# Changing an antibody Fv against a DUF3768 domain-containing protein

The target, a DUF3768 domain-containing protein: MSARIAELNDLLRTTFLTGRVVFTEGIRALPDDKREAVITAVRTFSAFTEGDDPYGEHDFGAFEIEEVGTVFWKIDYYDADYQYLSPDPAEPAVTRRVLTIMLAEEY

The starting Fv, numbered sequentially along its heavy (HC) and light (LC) chains: VH: EVQLVQSGAEVKKPGASVKVSCKASGYTFTDYDYHWVRQAPGQGLEWIGGIFGGNGLPVYRRKFQGRVTMTADTSTSTVYMELSSLRSEDTAVYYCARLSLLFYFDVWGQGTLVTVSS VL: DVQVTQSPSSLSASVGDRVTITCRSSQSVDPHLEPYLPSWYLHKPGKAPQLLIYEASKRASGVPDRFSGSGSGTDFTLTISSLQPEDFATYYCMQIAEGQITFGQGTKVEIK

In silico complex, binder last:
């Protein structure tokens, strides 16, 4: 159930290869070293809390980067055409995952 | 010095398995991906799959799904690729490479020749 | 699956020639996914591949300025403005799409 969804989300969050990755304008505009720091922090993220992760899905997180501020990341589940919500987020065959990385003020 | 050092050449029979190691040094192992790319004689470069050093979660090229297993050992800063059910067309030089944080291969191992022959 | 096609598959050229190699993807590179812009590698027999260009147009450290990259969408280009004797090699583009990393089939550059 949520454990399977968390596994799939962790795979996308850490590899960036099992779904679509979107950087918002604020993230794209960062210098290389700050973008690398943001990417490292997303890929190594483990600070899931009941407040931010109430269903244990590992689909959202927040962290601070020096001189950048607060960064959010979020995974959304779409159907194969990116038009509607996924019919089953635990089933990769019918799900397209999108990881969005953004500044907090862009959320 | 940032480097990737691979295990030595292997000779295998069809149907066997091979396990190649790739030891990283000179940087924080757990911050990076490690990928395997091979080149068969007369062929181009072919991506096999990769693994994140931070959590040991692999992603495989669909062609190799079911035949390849990648693992990471953080205590030795080493990644492994095991390819099973070997065929003669698996004869190749196998490279490990580090995927940079901006998604290009910036550090390469020296290559490991795997020969599959009856 | 994403298809990545390089053109030409081989070429012969003289020292000093301008050489252009193209890389075409069956899928457009999303401009909002900057980390997935293509990269270019040089490969000589018996040696590991060597990074030349990353993020479509940025030269890797130590790469001479005769190498340049350009392009967008589905079409990307590596240019060698004045071919040198050490540039005989096979060149590969690499793209990432839909959870897969794909190399072009390679372009072998030979001296005439």
């Amino acid at each position: 159930m949520s454990a399977r969804i968390a596994e799939l989300n962790d795979l996308l969050r850490t590899t960036f290869l099992t779904g679509r990755v979107v950087f918002t304008e604020g993230i794209r505009a960062l210098p290389d070293d700050k973008r690398e720091a943001v990417i490292t922090a997303v890929r190594t993220f483990s600070a899931f809390t009941e407040g931010d992760d109430p269903y244990g899905e590992h689909d959202f997180g927040a962290f601070e980067i020096e001189e950048v501020g607060t960064v959010f990341w979020k995974i959304d589940y779409y159907d194969a055409d990116y038009q509607y919500l996924s019919p089953d987020p635990a089933e990769p065959a019918v799900t397209r995952r999108v990881l969005t990385i953004m500044l907090a003020e862009e959320y | 010095e940032v480097q990737l050092v691979q295990s030595g050449a292997e000779v295998k029979k069809p149907g066997a398995s091979v396990k190649v190691s790739c030891k990283a040094s000179g940087y924080t192992f757990t911050d990076y991906d490690y990928h395997w790319v091979r080149q068969a004689p007369g062929q181009g470069l072919e991506w096999i799959g990769g693994i994140f050093g931070g959590n040991g979660l692999p992603v495989y090229r669909r062609k190799f799904q079911g035949r390849v297993t990648m693992t990471a050992d953080t205590s030795t800063s080493t990644v492994y690729m095991e390819l099973s059910s070997l065929r003669s067309e698996d004869t190749a030089v196998y490279y490990c490479a580090r995927l940079s944080l901006l998604f290009y291969f910036d550090v390469w191992g020296q290559g490991t020749l795997v020969t599959v022959s009856s | 699956d994403v298809q990545v096609t390089q053109s030409p598959s081989s070429l012969s050229a003289s020292v000093g020639d301008r050489v252009t190699i193209t890389c075409r993807s069956s899928q457009s590179v999303d401009p909002h996914l900057e980390p997935y812009l293509p990269s270019w590698y040089l490969h000589k027999p018996g040696k590991a591949p060597q990074l030349l260009i990353y993020e479509a147009s940025k030269r890797a450290s130590g790469v001479p300025d005769r190498f340049s990259g350009s392009g967008s969408g589905t079409d990307f280009t590596l240019t060698i403005s004045s071919l040198q004797p050490e540039d005989f090699a096979t060149y590969y583009c690499m793209q990432i799409a839909e959870g897969q990393i794909t190399f072009g089939q390679g372009t072998k550059v030979e001296i005439k």

All structures and binding effects described here were predicted by computation, not measured.

## Design 1: HC L57H + HC V59Y + HC L101D

HC L57 lay against target residues D10 and L11, HC V59 against L11, T15, L17 and T18, and HC L101 against E36. The design came out behind in the prediction, so the starting Fv remained the baseline. HC D101 gained a salt bridge to R43 and a hydrogen bond to T40, but HC H57 only grazed the target and HC Y59 kept just L17. Lost packing probably outweighed the polar gains.

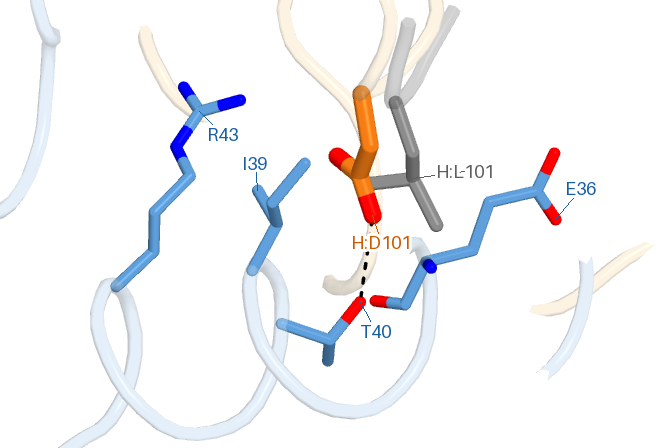
HC L101D near E36, I39, T40 and R43, with the old side chain gray, the new orange and target residues blue. The close-ups each come from a single predicted structure, whose polar contacts are dashed; the text goes by what most predictions agree on, which may be fewer bonds.

## Design 2: HC D33L + HC L102R + LC P35L

HC D33 formed a salt bridge with R43, HC L102 touched D32, R35 and E36, and LC P35 touched F23. The combination was predicted to be very helpful and became the baseline. HC L33 packed against T15 and R43, HC R102 paired with D32, and LC L35 retained F23. Arginine plausibly suited the acidic D32/E36 patch, although its contribution was not isolated.

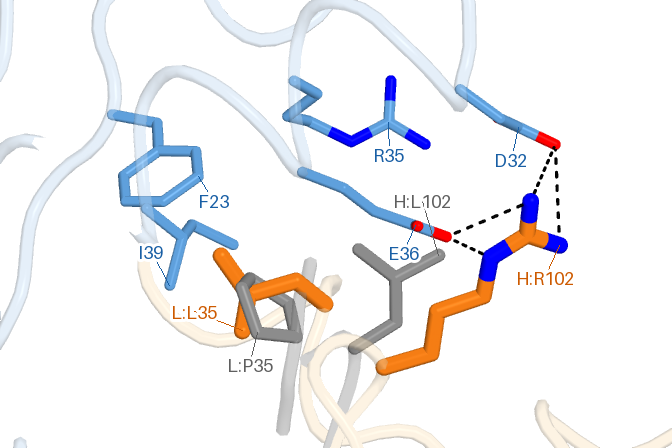
HC L102R and LC P35L with target F23, D32, R35 and E36.

## Design 3: HC L57H + HC L101F + HC F103K + LC K58T

HC L57 contacted D10 and L11, HC L101 met E36, and HC F103 rested on F16 and I39; LC K58 had no steady partner. The prediction put this design far behind, without a reliable binding arrangement. Placing charged lysine against two hydrophobic residues was one possible cause.

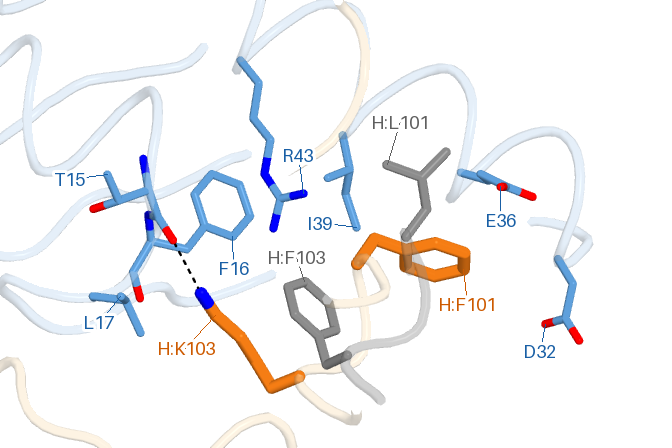
HC L101F and HC F103K with target F16, E36 and I39.

## Design 4: HC F52L + HC N55T

HC F52 covered T14 and R43, while HC N55 touched and hydrogen-bonded to T14. The pair was predicted to be very harmful. HC L52 kept only T14 and HC T55 lost steady contact, suggesting that both lacked the necessary reach.

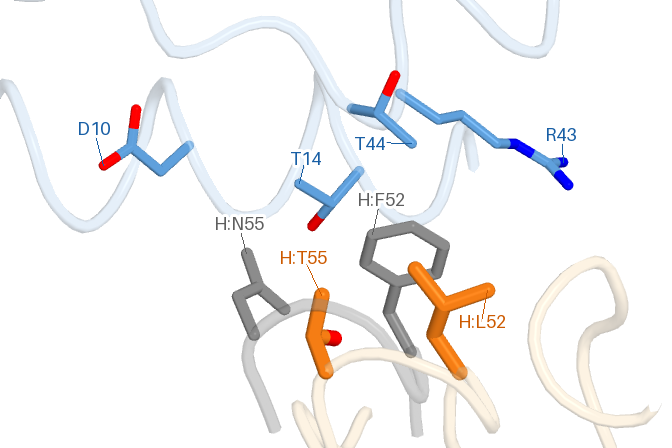
HC F52L and HC N55T near target T14 and R43.

## Design 5: HC N55R + HC V59W + HC L101I + LC L33R

HC N55 hydrogen-bonded to T14, HC V59 touched L11, T15 and T18, HC L101 met E36, and LC L33 grazed V21. This design fell far behind in the prediction and could not be placed confidently. Bulky arginine and tryptophan may have crowded the surface around T14 and T15.

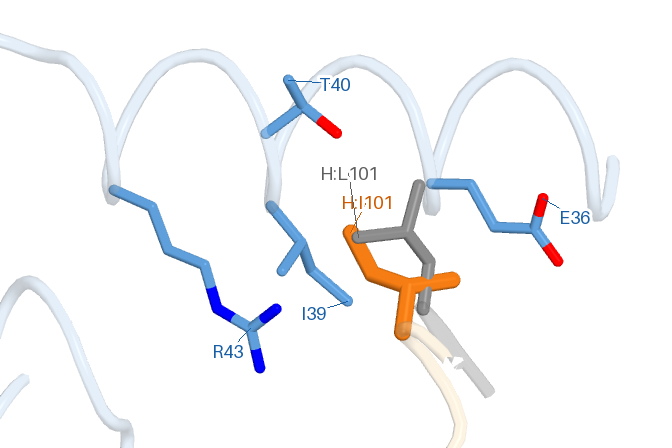
HC L101I among target E36, I39, T40 and R43.

## Design 6: HC D31Q + HC F52Y + HC V59L + LC H32Y

HC F52 lay on T14 and R43, and HC V59 on L11, T15 and T18. HC D31 skimmed T40 and T44, as LC H32 did R20, V22 and F23. The changes were predicted to be harmful. HC Y52 preserved the ring's contacts, but HC L59 packed only against L17 and T18, and HC N55 lost its T14 packing. A looser fit along that helix may have been responsible.

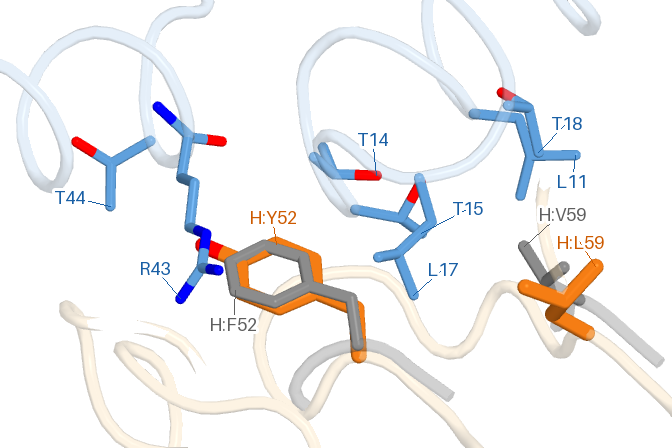
HC V59L and HC F52Y with target L11, T14, L17, T18 and R43.

## Design 7: HC D31T + HC L33H + LC L33I

HC L33 sat against T15 and R43, whereas HC D31 only brushed T40 and T44, and LC L33 brushed V21. The result was far behind in the prediction, with no dependable placement. Histidine's polar, rigid ring may have fitted poorly beside R43.

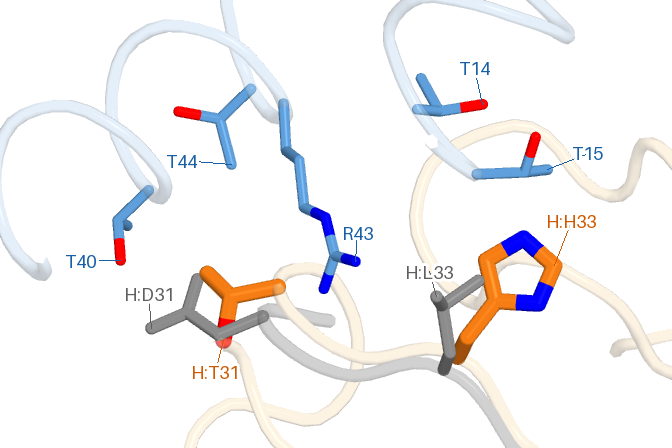
HC L33H and HC D31T near target T15, T40, R43 and T44.

## Design 8: HC H35W + HC L57W + LC L35Y + LC G99R

HC H35 grazed L17, to which LC G99 made a backbone hydrogen bond. HC L57 touched D10 and L11, and LC L35 touched F23. These enlargements were predicted to be very harmful. Contacts nevertheless grew: HC W35 packed against L17, HC W57 reached E7, and LC Y35 hydrogen-bonded to the V21 backbone. LC R99 kept its backbone bond but approached target R96, so repulsion or crowding may have outweighed the additions.

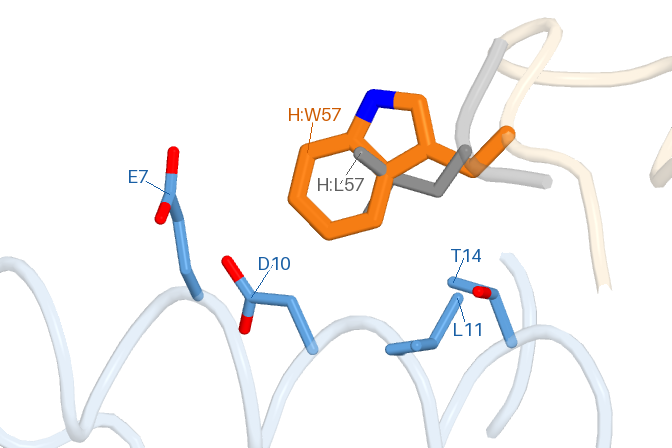
HC L57W beside target E7, D10, L11 and T14.

## Design 9: HC P58A + LC L37G

HC P58 lightly touched L11, and LC L37 had no stable target contact. The design came out ahead in the prediction and became the baseline. Neither replacement added contacts, and LC Y36 lost its hydrogen bond to the F16 backbone. The contacts did not explain the gain, though greater loop freedom was a possibility.

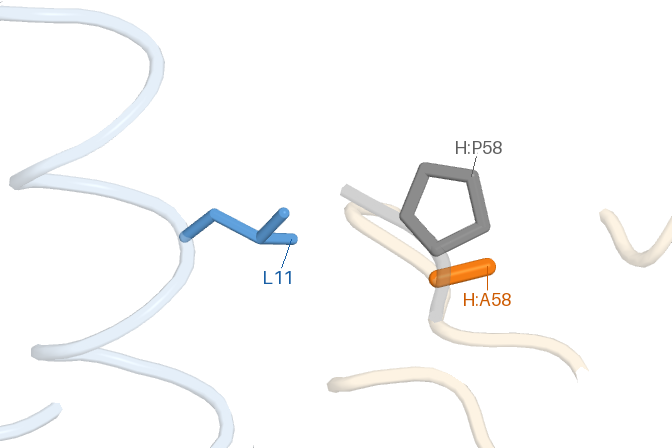
HC P58A beside target L11.

## Design 10: HC L101A + LC E34D

HC L101 leaned on E36, while LC E34 lacked a steady partner. Shortening both was predicted to be harmful. HC A101 touched E36 and I39, and LC D34 grazed R28, leaving no clear explanation in the contacts.

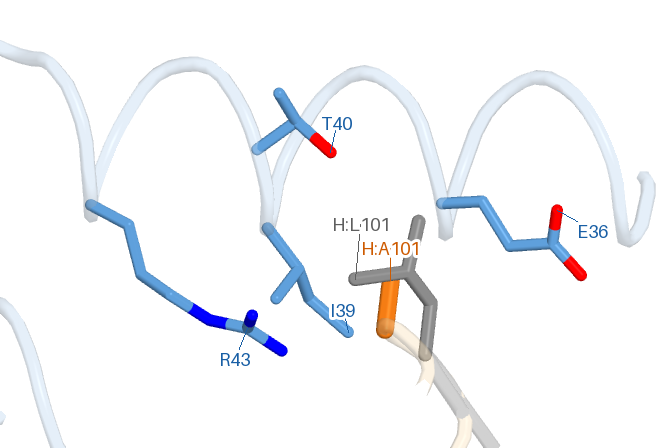
HC L101A with target E36, I39, T40 and R43.

## Design 11: HC F52W + LC H32W

HC F52 contacted T14 and R43, and LC H32 hydrogen-bonded to R28. The two tryptophans came out far behind in the prediction. HC W52 added T44, and LC W32 lay against F16, V21 and F23. However, HC N55 lost packing with T14, and HC V59 with L11 and T15, suggesting that the larger rings displaced the heavy chain.

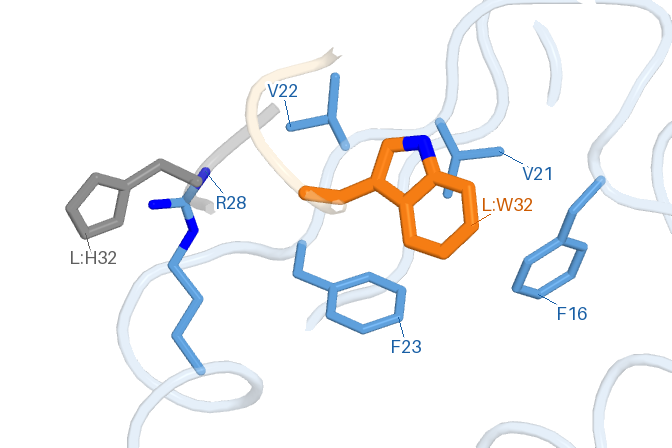
LC H32W near target F16, V21, F23 and R28, with the old binder overlaid on the new pose.

## Design 12: HC D31L + HC V59F + HC F103W + LC I101V

HC D31 touched T40, HC V59 spanned L11, T15, L17 and T18, HC F103 met F16 and I39, and LC I101 grazed L17. The set was predicted to be very harmful. All four positions lost contacts, with HC F59 retaining only T18 and HC W103 only F16. The larger aromatics probably prevented close seating.

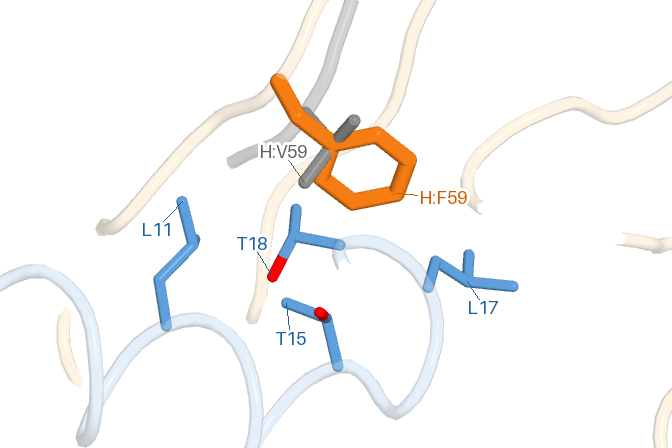
HC V59F among target L11, T15, L17 and T18.

## Design 13: HC D31L + HC R102Y + HC F103L

HC D31 met T40, HC R102 formed salt bridges with D32 and E36, and HC F103 covered F16 and I39. The changes were predicted to be harmless but no improvement, and the baseline stayed. HC L31 kept T40, HC L103 kept F16, and HC Y102 packed against E36 and I39. This packing, with the restored bond from LC Y36 to F16, may have offset the lost salt bridges.

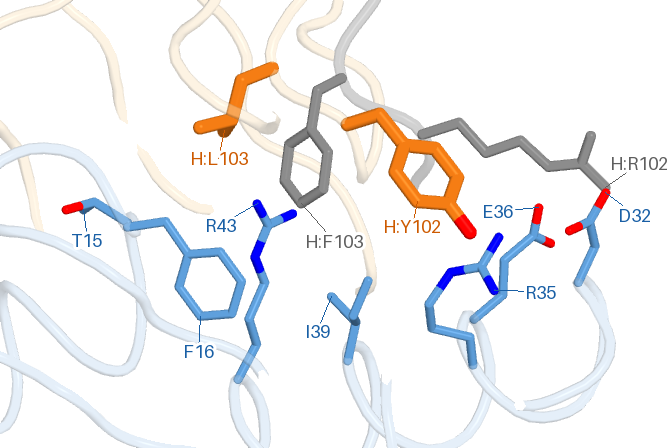
HC R102Y and HC F103L with target F16, D32, E36 and I39.

## Design 14: HC D31N + LC D30N + LC H32L + LC I96V

HC D31 touched T40, LC H32 hydrogen-bonded to R28, LC I96 skimmed L17, and LC D30 had no steady contact. The prediction placed this design ahead, making it the baseline. LC L32 settled against V21 and F23, and neighboring LC P31 gained R20 and V22; contacts at the other changed positions stayed the same. Better nonpolar packing along this target strand was a plausible reason, though removing two negative charges could also have mattered.

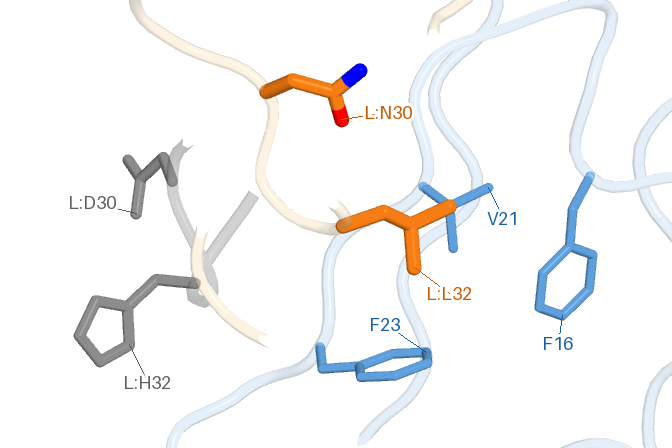
LC H32L and LC D30N with target F16, V21 and F23, the old binder overlaid on the new pose.

## Design 15: HC L33W + HC N55H + LC E34D

HC L33 rested against T15 and R43, HC N55 grazed T14, and LC E34 had no lasting partner. The combination was predicted to be very harmful, and no trustworthy complex emerged. Tryptophan may have been too large for the space leucine occupied.

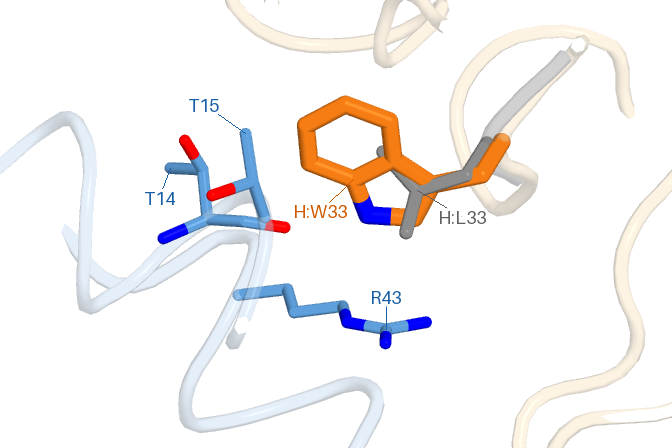
HC L33W near target T14, T15 and R43, with the variant overlaid on the earlier pose.

## Design 16: HC L33Y + HC F52A + HC L101G + LC E98R

HC L33 touched T15 and R43, HC F52 covered T14, R43 and T44, and HC L101 met E36. LC E98 lay against G19, paired with R20 and hydrogen-bonded to Y82. This design came out far behind in the prediction, its placement uncertain. Stripping away two packing side chains and reversing the charge beside R20 were both likely liabilities.

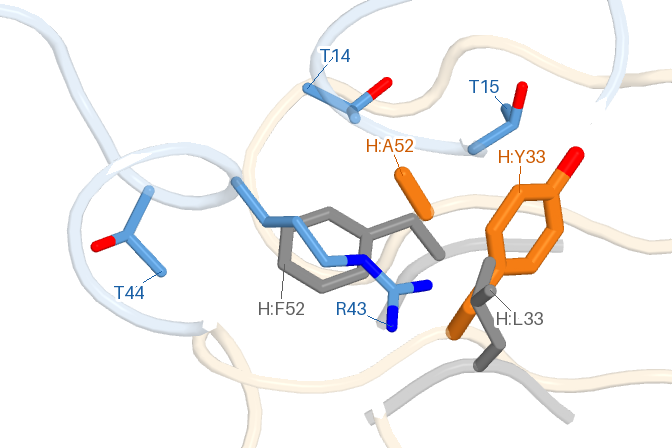
HC L33Y and HC F52A with target T14, T15, R43 and T44.

## The changes carried forward

Design 14 was the best overall, far ahead of the start in the prediction. It carried HC D31N + HC D33L + HC P58A + HC L102R + LC D30N + LC H32L + LC P35L + LC L37G + LC I96V.

Its sequence: VH: EVQLVQSGAEVKKPGASVKVSCKASGYTFTNYLYHWVRQAPGQGLEWIGGIFGGNGLAVYRRKFQGRVTMTADTSTSTVYMELSSLRSEDTAVYYCARLSLRFYFDVWGQGTLVTVSS VL: DVQVTQSPSSLSASVGDRVTITCRSSQSVNPLLELYGPSWYLHKPGKAPQLLIYEASKRASGVPDRFSGSGSGTDFTLTISSLQPEDFATYYCMQVAEGQITFGQGTKVEIK

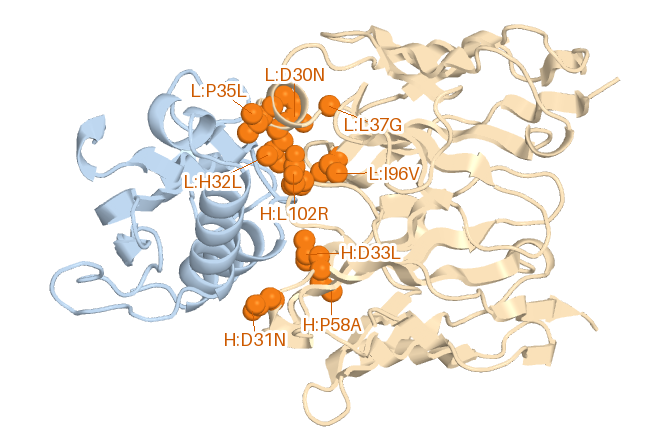
The final complex, with the target pale blue, the binder pale orange and changed side chains as orange spheres.

## What this target wants from a binder

Because changes always came in groups, preferences at single positions remained inferences. On the heavy chain, the predictions favored moderate-sized nonpolar residues: HC L33 and HC F52 around T14, T15 and R43, HC L57 at L11, compact HC V59 between L11 and T18, and HC L101 at E36. HC F103 covered F16 and I39, and HC R102 complemented D32 and E36, although leucine and tyrosine, respectively, were tolerated together.

On the light chain, they favored nonpolar LC P31, LC L32 and LC L35, with aromatic LC Y36, along the R20–F23 strand. Acidic LC E98 suited R20, and LC G99 supplied a backbone bond to L17.

The predictions argued against rings at HC 33, larger residues at HC 59, replacing HC F52, and positive charge at HC 103, LC 98 or LC 99. Overall, they favored preserving a close fit over gaining contacts through bulk.